Side-chain replacements in a minibinder against a SnoaL-like protein

Our target is a SnoaL-like domain-containing protein. The site we are looking at runs across one of its helices, with charged loops to one side and, to the other, residues from both ends of the chain.

Here is the target sequence: MRKGLILFGLAMLPATALGAVEPAVHADQREGTMENSTEHNIAVVKQMIAAWEERDADAIAEMFTEDGVLHSVMIDPIKGREAIRPRMAFLVDNASEMKLNVRNWAVTGNTVFIEREDEFVFKGHAGKVPVVGVLVIEGDKVAEWREYYDRAELLEAMGVEGDF

And here is the starting binder, 74 residues in two helices: MKEKEKQVTIAYLQIEEDELILDMIDAHDGIKAAEKSDDGEDAEKIIKELREIFAGLKKTLDAVRATKKAVKAL

Co-folded model of the target and the binder:
């Protein structure tokens, strides 16, 4: 039961902030094209993670930019906030448990890396998946979210014969 | 069609694909459970019915995937 949906949502969320010092990032900011601070970018990702753990599809969608992209890299990307919204609603409305246990954070400019292990129950099917997420932040929103996990391992664990 | 409408349409087709995959997994799990049963003829009947359900879901899944591919080409 985890195959189609694990393609996206189960590969996501949540956080523990790293207390990084940010003066060098602020020194590079200029009017009109400002790069966010490391602390700000972590806060945006934490807010996204909180929306996922509360299973709030509208909050999740609103945290993407209008043209934002959600991409589990082994499948086609979802392009645009209004395409993301119904996909997230389907996922989170059918989940009874979702926890994202972030192990490691890294930040470079406006790009946030989270290594985590997600625990979930979706339509009664429990799973646990290690995943790396890469989130590109624009202002207060996510412009792009790429997800890296082993899709073949999940398909095999669910006992599905042949490729879907 | 407009690009944003196209992307929303693709998203709903992906939802339908995901639902079909989940139903196929449920049917497959039922087959595995029946194969482990010591019910003989009853187990064989259940397995036959579940395989027919699985095949029908697979046919529908192929159609949804073909439709999604066609929409992406617009």
């Amino acid at each position: 039961m985890r195959k189609g949906l694990i393609l996206f949502g189960l590969a996501m969320l949540p956080a523990t902030a790293l207390g990084a010092v940010e003066p060098a990032v602020h020194a590079d900011q200029r009017e009109g094209t400002m790069e966010n601070s490391t602390e700000h970018n972590i806060a945006v990702v934490k807010q996204m993670i909180a929306a996922w753990e509360e299973r709030d599809a509208d909050a999740i969608a609103e945290m993407f930019t209008e043209d934002g992209v959600l991409h589990s890299v082994m499948i086609d990307p979802i392009k645009g906030r209004e395409a993301i919204r119904p996909r997230m609603a389907f996922l989170v409305d059918n989940a009874s448990e979702m926890k994202l246990n972030v192990r490691n954070w890294a930040v470079t400019g406006n790009t946030v890396f989270i290594e985590r292990e997600d625990e979930f129950v979706f339509k009664g099917h429990a799973g646990k998946v290690p995943v790396v997420g890469v989130l590109v932040i624009e202002g207060d929103k996510v412009a792009e979210w790429r997800e890296y996990y082993d899709r073949a391992e999940l398909l095999e664990a669910m006992g599905v014969e042949g490729d879907f | 069609m407009k690009e944003k409408e196209k992307q929303v349409t693709i998203a709903y087709l992906q939802i339908e694909e995901d639902e079909l995959i989940l139903d196929m997994i449920d049917a497959h799990d039922g087959i595995k459970a029946a194969e482990k049963s010591d019910d003989g003829e009853d187990a064989e009947k259940i397995i036959k019915e579940l395989r027919e359900i699985f095949a029908g879901l697979k046919k529908t899944l192929d159609a949804v995937r073909a439709t999604k591919k066609a929409v992406k080409a617009l």

The binder's first helix makes most of the contacts, lying against the target helix that carries Glu82, Ala83, Pro86, Arg87 and Phe90. Every structure and outcome here comes from computation, and none from measurement. Each design makes one replacement in the running best, the top-ranked sequence so far, and is compared with it.

1. We begin with Asp29→Lys, in the binder's first helix, where the aspartate only grazes target His125. Computationally, the binder carrying this replacement binds far more favorably than the starting design, and Lys29 is carried forward. The lysine forms a hydrogen bond to the backbone of target Gly159, and the binder shifts on the target. Lysine is longer than aspartate and can donate to a backbone carbonyl, and its positive charge probably suits this acidic end of the target.

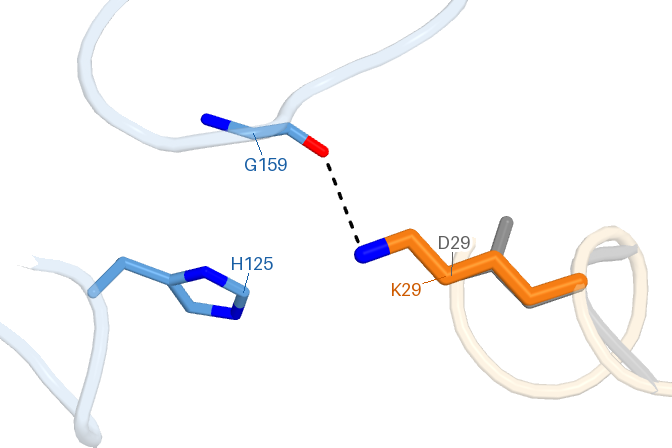
Asp29→Lys with target His125 and Gly159, the old binder laid onto the new pose; the old side chain is gray, the new one orange and target residues blue. These views use one predicted model apiece and draw its polar contacts as dashes; the text goes by what most predictions agree on, which may be fewer bonds.

2. Next comes Met24→Ile, at a binder methionine that rests against Phe164, the target's last residue. With this replacement, the predicted interaction is essentially undisturbed, and the running best stays as it is. The binder changes position, but isoleucine still meets Phe164. Either hydrophobic side chain apparently serves against that ring.

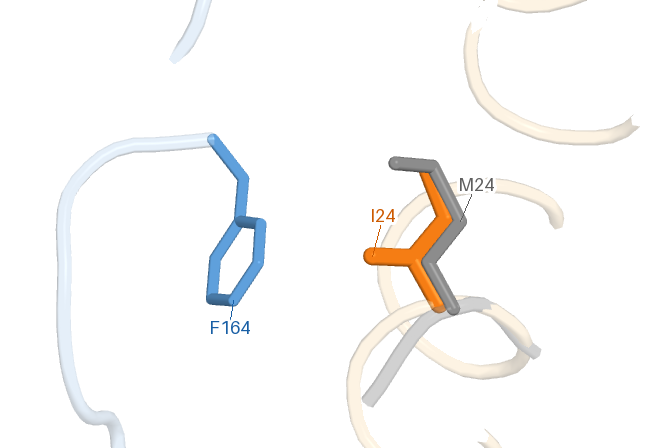
Met24→Ile beside target Phe164, with the old binder laid onto the new pose.

3. Now take Glu16→Asp, which shortens a binder side chain that has no lasting contact with the target. The modelled association seems to hold, and Glu16 stays. The aspartate finds no steady partner either, although binder Asp18 picks up a contact with target Leu7. Keeping the same charge outside the interface presumably changes little.

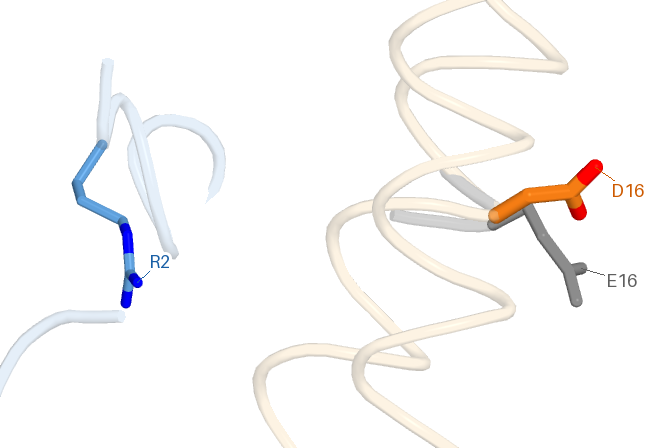
Glu16→Asp, shown with target Arg2.

4. In Ile25→Tyr, the binder exchanges an isoleucine that sits against target Leu7, Val160 and Phe164. Were the binder to take on this replacement, the expected result would be much the same binding, so it is not adopted. Tyrosine lies along target Gly159, Val160, Glu161 and Phe164, and hydrogen-bonds to the Gly159 backbone. The cost of accommodating a large ring may cancel what those contacts offer.

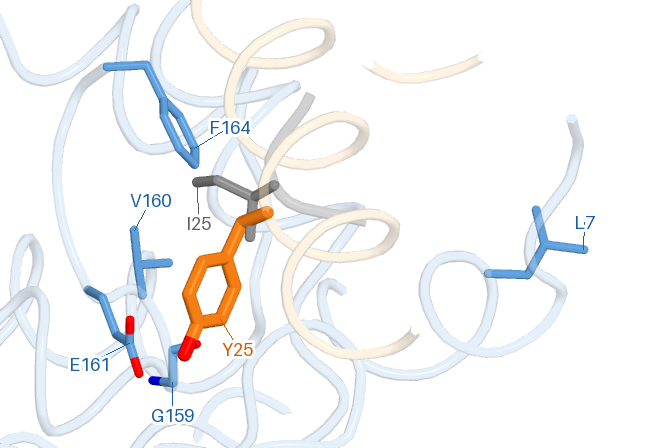
Ile25→Tyr among target Leu7, Gly159, Val160, Glu161 and Phe164.

5. Near the start of the same helix, Val8→Phe replaces a binder valine that leans on target Glu82. In the computation, this design binds far less favorably than the running best and is set aside. The ring only brushes target Glu82 and Ala83, and the binder moves. New contacts appear, including a salt bridge from binder Asp18 to target Arg87, but binder Ala11 and Gln14 leave that arginine, and binder Lys4 loses its salt bridge to target Glu66. Phenylalanine is probably too bulky for the original seating.

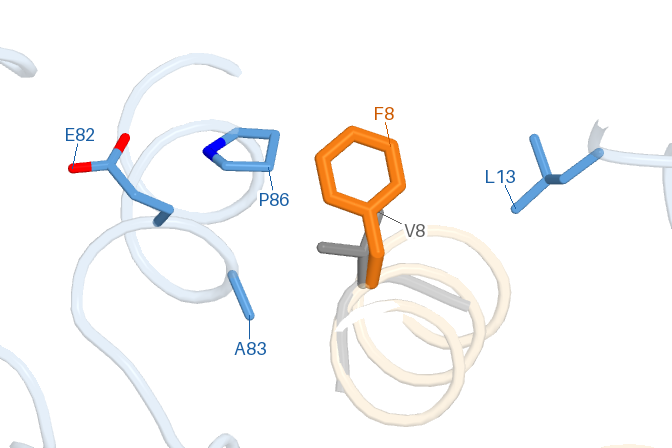
Val8→Phe with target Glu82, Ala83 and Pro86, the old binder laid onto the new pose.

6. One turn along is Ala11→Arg, where the binder's methyl group fits against target Ala83 and Arg87. Due to this replacement, the predicted interaction is severely undermined, and Ala11 stays. The binder cannot be placed reliably, so we have no new contacts to read. A long, positive side chain would plausibly both crowd the target helix and repel Arg87.

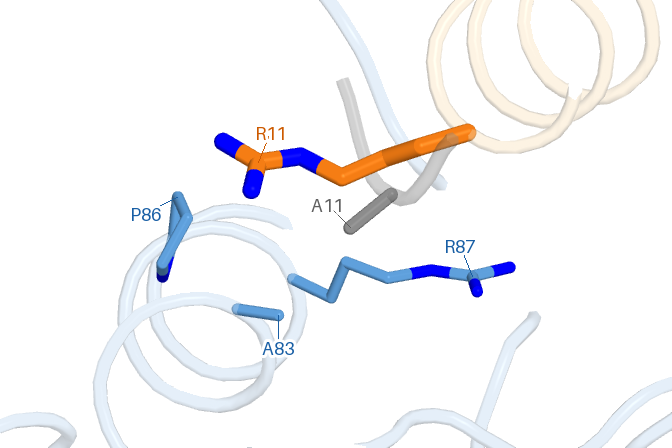
Ala11→Arg with target Ala83, Pro86 and Arg87.

7. Consider Leu22→Arg, at a binder leucine touching target Leu5 and Leu7. With arginine here, the modelled association seems to deteriorate sharply, and the replacement is dropped. The arrangement of the complex becomes uncertain. A likely reason is that a charged group gives up water among hydrophobic neighbors and gets little in return.

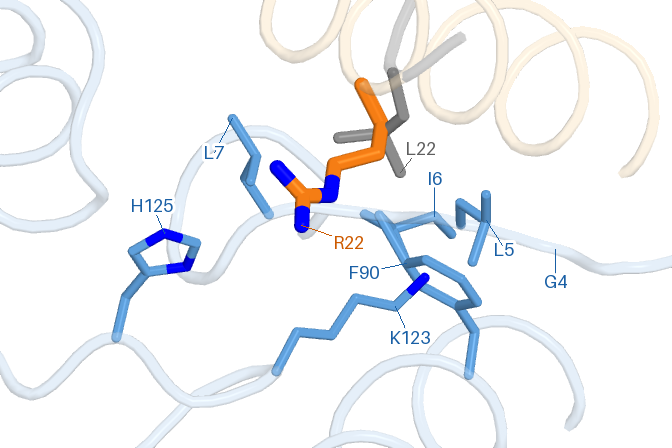
Leu22→Arg with target Leu5, Leu7, Phe90 and Lys123.

8. Leu22→Phe changes that same binder leucine, again starting from its contacts with target Leu5 and Leu7. The predicted result is an improvement in binding, and Phe22 joins the running best. The ring reaches a different set of target residues: Phe8, Phe122, Lys123, His125 and Met158. Its broad, nonpolar face probably fills this partly aromatic patch more fully than leucine can.

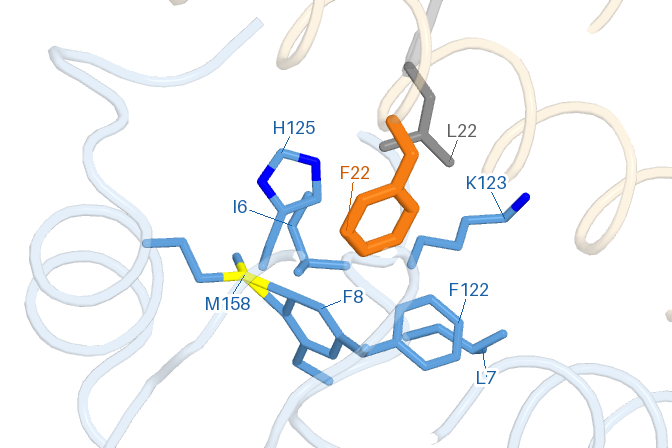
Leu22→Phe among target Phe8, Phe122, Lys123, His125 and Met158.

9. With Ile25→Ser we return to the binder isoleucine, which now touches target Val160 and Phe164. Computationally, the binder carrying serine binds more favorably than the running best, and we keep Ser25. It stays against Val160 and hydrogen-bonds to the backbone of target Glu161. Around it, binder Phe22 gains target Val160, binder His28 meets Glu161, and binder Lys29 regains its hydrogen bond to target Gly159. A small polar side chain may let this target loop settle along the helix.

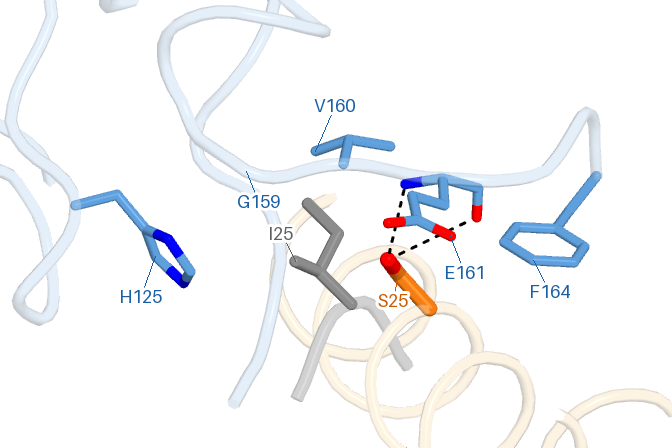
Ile25→Ser with target Gly159, Val160, Glu161 and Phe164.

10. Gln7→Ile alters a binder glutamine lying against target Lys79. The replacement greatly undermines the computed interaction, so Gln7 remains. Isoleucine still touches Lys79, and binder Lys72 gains packing against target Asp76. However, binder Lys4 loses its salt bridge to target Glu66, and binder Ala11 parts from target Arg87. A branched, nonpolar side chain may disturb how this end of the helix sits among charged residues.

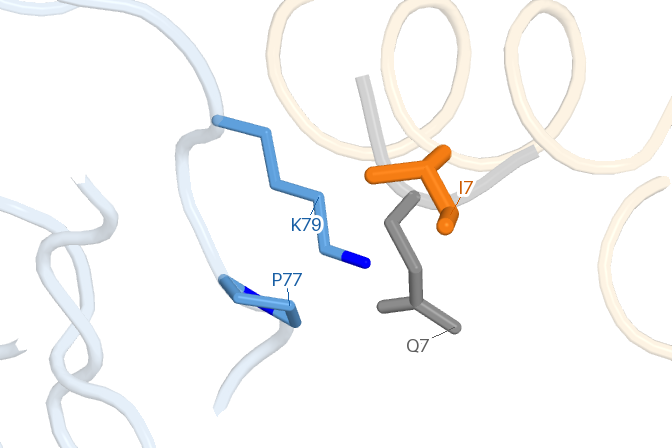
Gln7→Ile with target Pro77 and Lys79, the old binder laid onto the new pose.

11. Val8→Asn puts a polar group of similar size where the binder's valine meets target Glu82. With asparagine, the predicted association seems to deteriorate badly, and we retain Val8. Asparagine only skims target Glu82 and Ala83, and despite added contacts elsewhere, binder Ala11 again loses target Arg87. Taken with the phenylalanine result, this suggests the position needs something both compact and nonpolar.

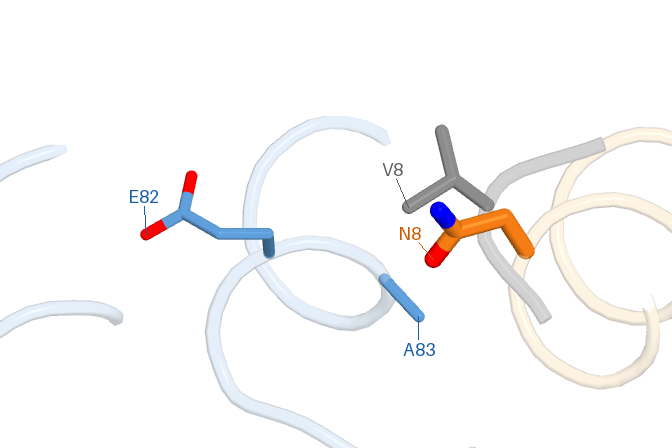
Val8→Asn beside target Glu82 and Ala83.

12. Now Phe22→Arg, where the binder's ring currently lies among target Leu5, Phe122, Lys123, Met158 and Val160. Were the binder to take this on, the expected result would be a large loss of binding, so Phe22 stays. No dependable placement of the binder emerges. Arginine has now fared poorly in place of both leucine and phenylalanine, which points to a need for hydrophobic surface here.

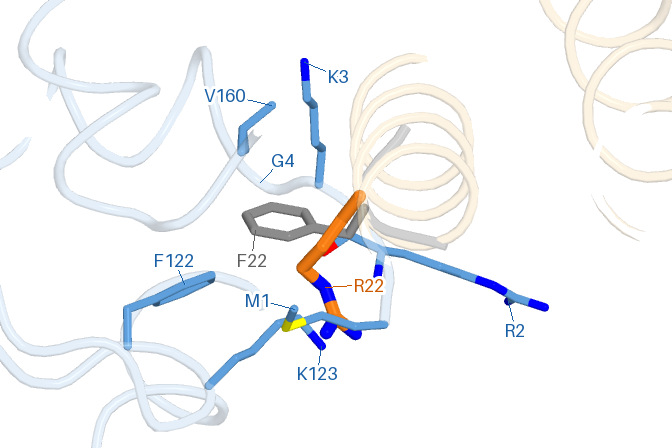
Phe22→Arg laid onto the earlier design's pose, with target Phe122, Lys123 and Val160.

13. Ile15→Met swaps one hydrophobic residue for another where the binder meets target Pro86, Arg87 and Phe90. Computationally, the methionine design binds far less favorably than the running best, and it is discarded. Methionine touches the very same residues, so the contacts alone do not explain the result. Perhaps the stiffer, branched isoleucine matches the shape of this surface more closely.

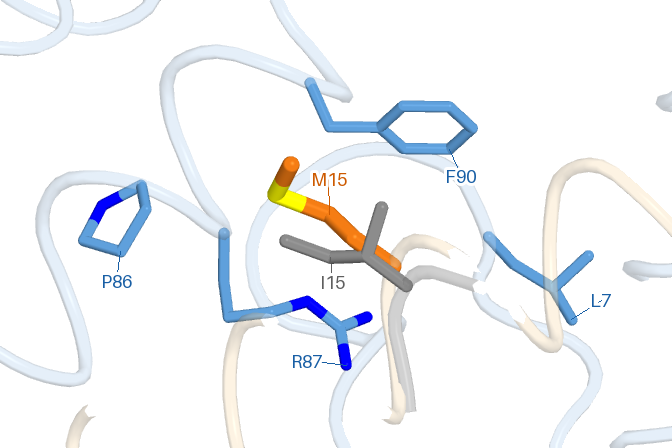
Ile15→Met with target Pro86, Arg87 and Phe90.

14. Asp23→Ala removes a negative charge from a binder position with no steady partner on the target. The modelled interaction is largely undisturbed by the replacement, and Asp23 is retained. Alanine makes no lasting contact either. Although it neighbors binder Phe22 in sequence, the turn of the helix probably points it away from the site.

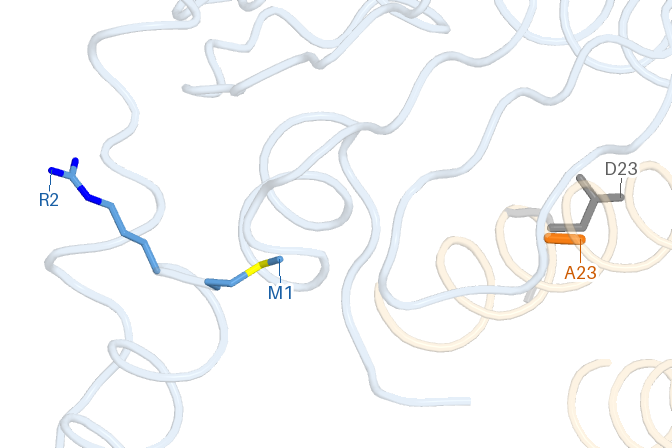
Asp23→Ala, shown with target Met1 and Arg2.

15. Ser25→Tyr replaces the binder serine that touches target Val160 and bonds to the backbone of target Glu161. With tyrosine, the computed association seems to deteriorate, and Ser25 stays. The ring spreads over target Gly159, Val160, Glu161 and Phe164 and hydrogen-bonds to Glu161, while binder Arg65 reaches the backbone of target Asp163. Yet binder His28 and Lys29 both lose Glu161. Tyrosine earlier only matched isoleucine, so either larger residue may hold the loop away from its other partners.

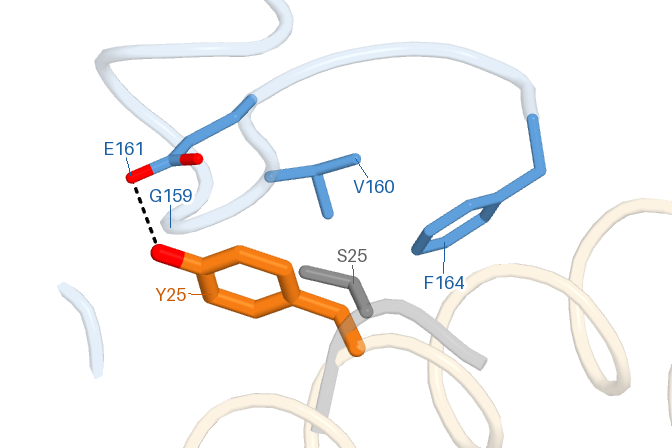
Ser25→Tyr among target Gly159, Val160, Glu161 and Phe164.

16. In Ile21→Gln, the binder's isoleucine makes only glancing contact with target Leu5 and Phe164. Taking on glutamine is predicted to bring no appreciable change in binding, and the running best stands. Glutamine rests on Phe164 and hydrogen-bonds to its backbone. A bond to a potentially mobile chain end, in competition with water, may be worth little.

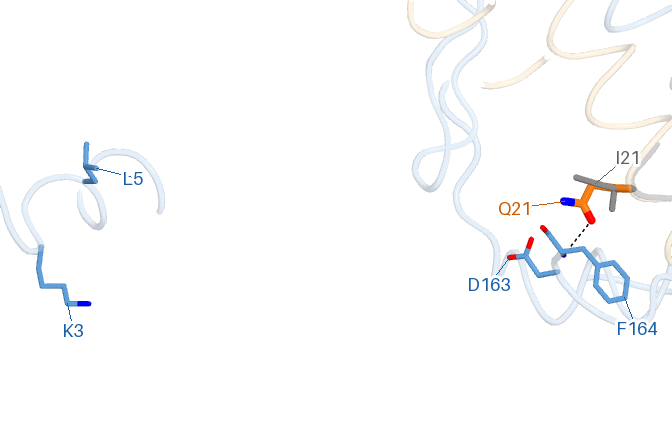
Ile21→Gln with target Lys3, Leu5, Asp163 and Phe164.

17. Over on the binder's second helix, Lys72→Phe changes a lysine that forms a salt bridge with target Asp76. In the computation, this design binds less favorably than the running best, so Lys72 is kept. The ring hardly reaches Asp76, while binder Gln14 gains a hydrogen bond to target Arg87. That bond apparently does not make up for the missing charge pair.

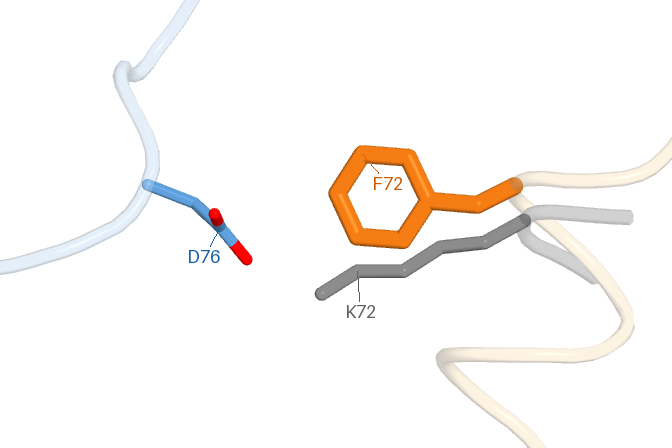
Lys72→Phe beside target Asp76.

18. Back on the first helix, Leu20→Val shortens a binder residue that does not consistently touch the target. The predicted interaction is about the same, and Leu20 stays. Valine also remains out of contact, which probably explains why the difference matters so little.

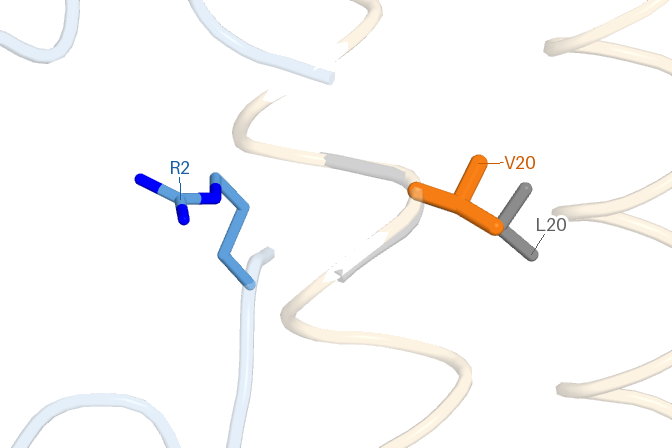
Leu20→Val, shown with target Arg2.

The best design overall is design 9, which combines Asp29→Lys, Leu22→Phe and Ile25→Ser. It is predicted to bind far better than the starting binder, and its interface is modelled with confidence.

Here is its sequence: MKEKEKQVTIAYLQIEEDELIFDMSDAHKGIKAAEKSDDGEDAEKIIKELREIFAGLKKTLDAVRATKKAVKAL

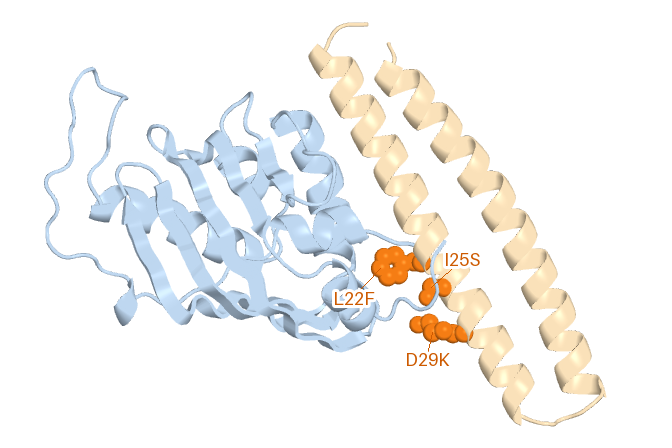
The whole final complex, with the target pale blue, the binder pale orange and the side chains that differ from the start as orange spheres.

So what does this target want from a binder? Along the target helix, the predictions favor a close fit of nonpolar binder side chains: a compact Val8, a small Ala11 and a branched Ile15. Beside them, they favor the polar binder Gln7 against target Lys79, and binder Lys72 paired with target Asp76. Binder Lys4 adds salt bridges to target Glu66 and Asp67, although no design tests it directly.

At the other end of the site, the predictions favor an aromatic ring at binder position 22, against target Phe122 and Met158. They also favor a small hydrogen-bonding residue at 25 and a lysine at 29, both engaging the backbone of the target's terminal loop. Binder positions 16, 20, 21, 23 and 24 tolerate the replacements tried, without a clear gain.

The predictions argue against arginine at binder positions 11 and 22, a bulky or polar residue at 8, isoleucine at 7, methionine at 15, tyrosine in place of serine at 25, and phenylalanine at 72. An added contact often brings no predicted benefit here, so we should judge each side chain together with what happens to its neighbors.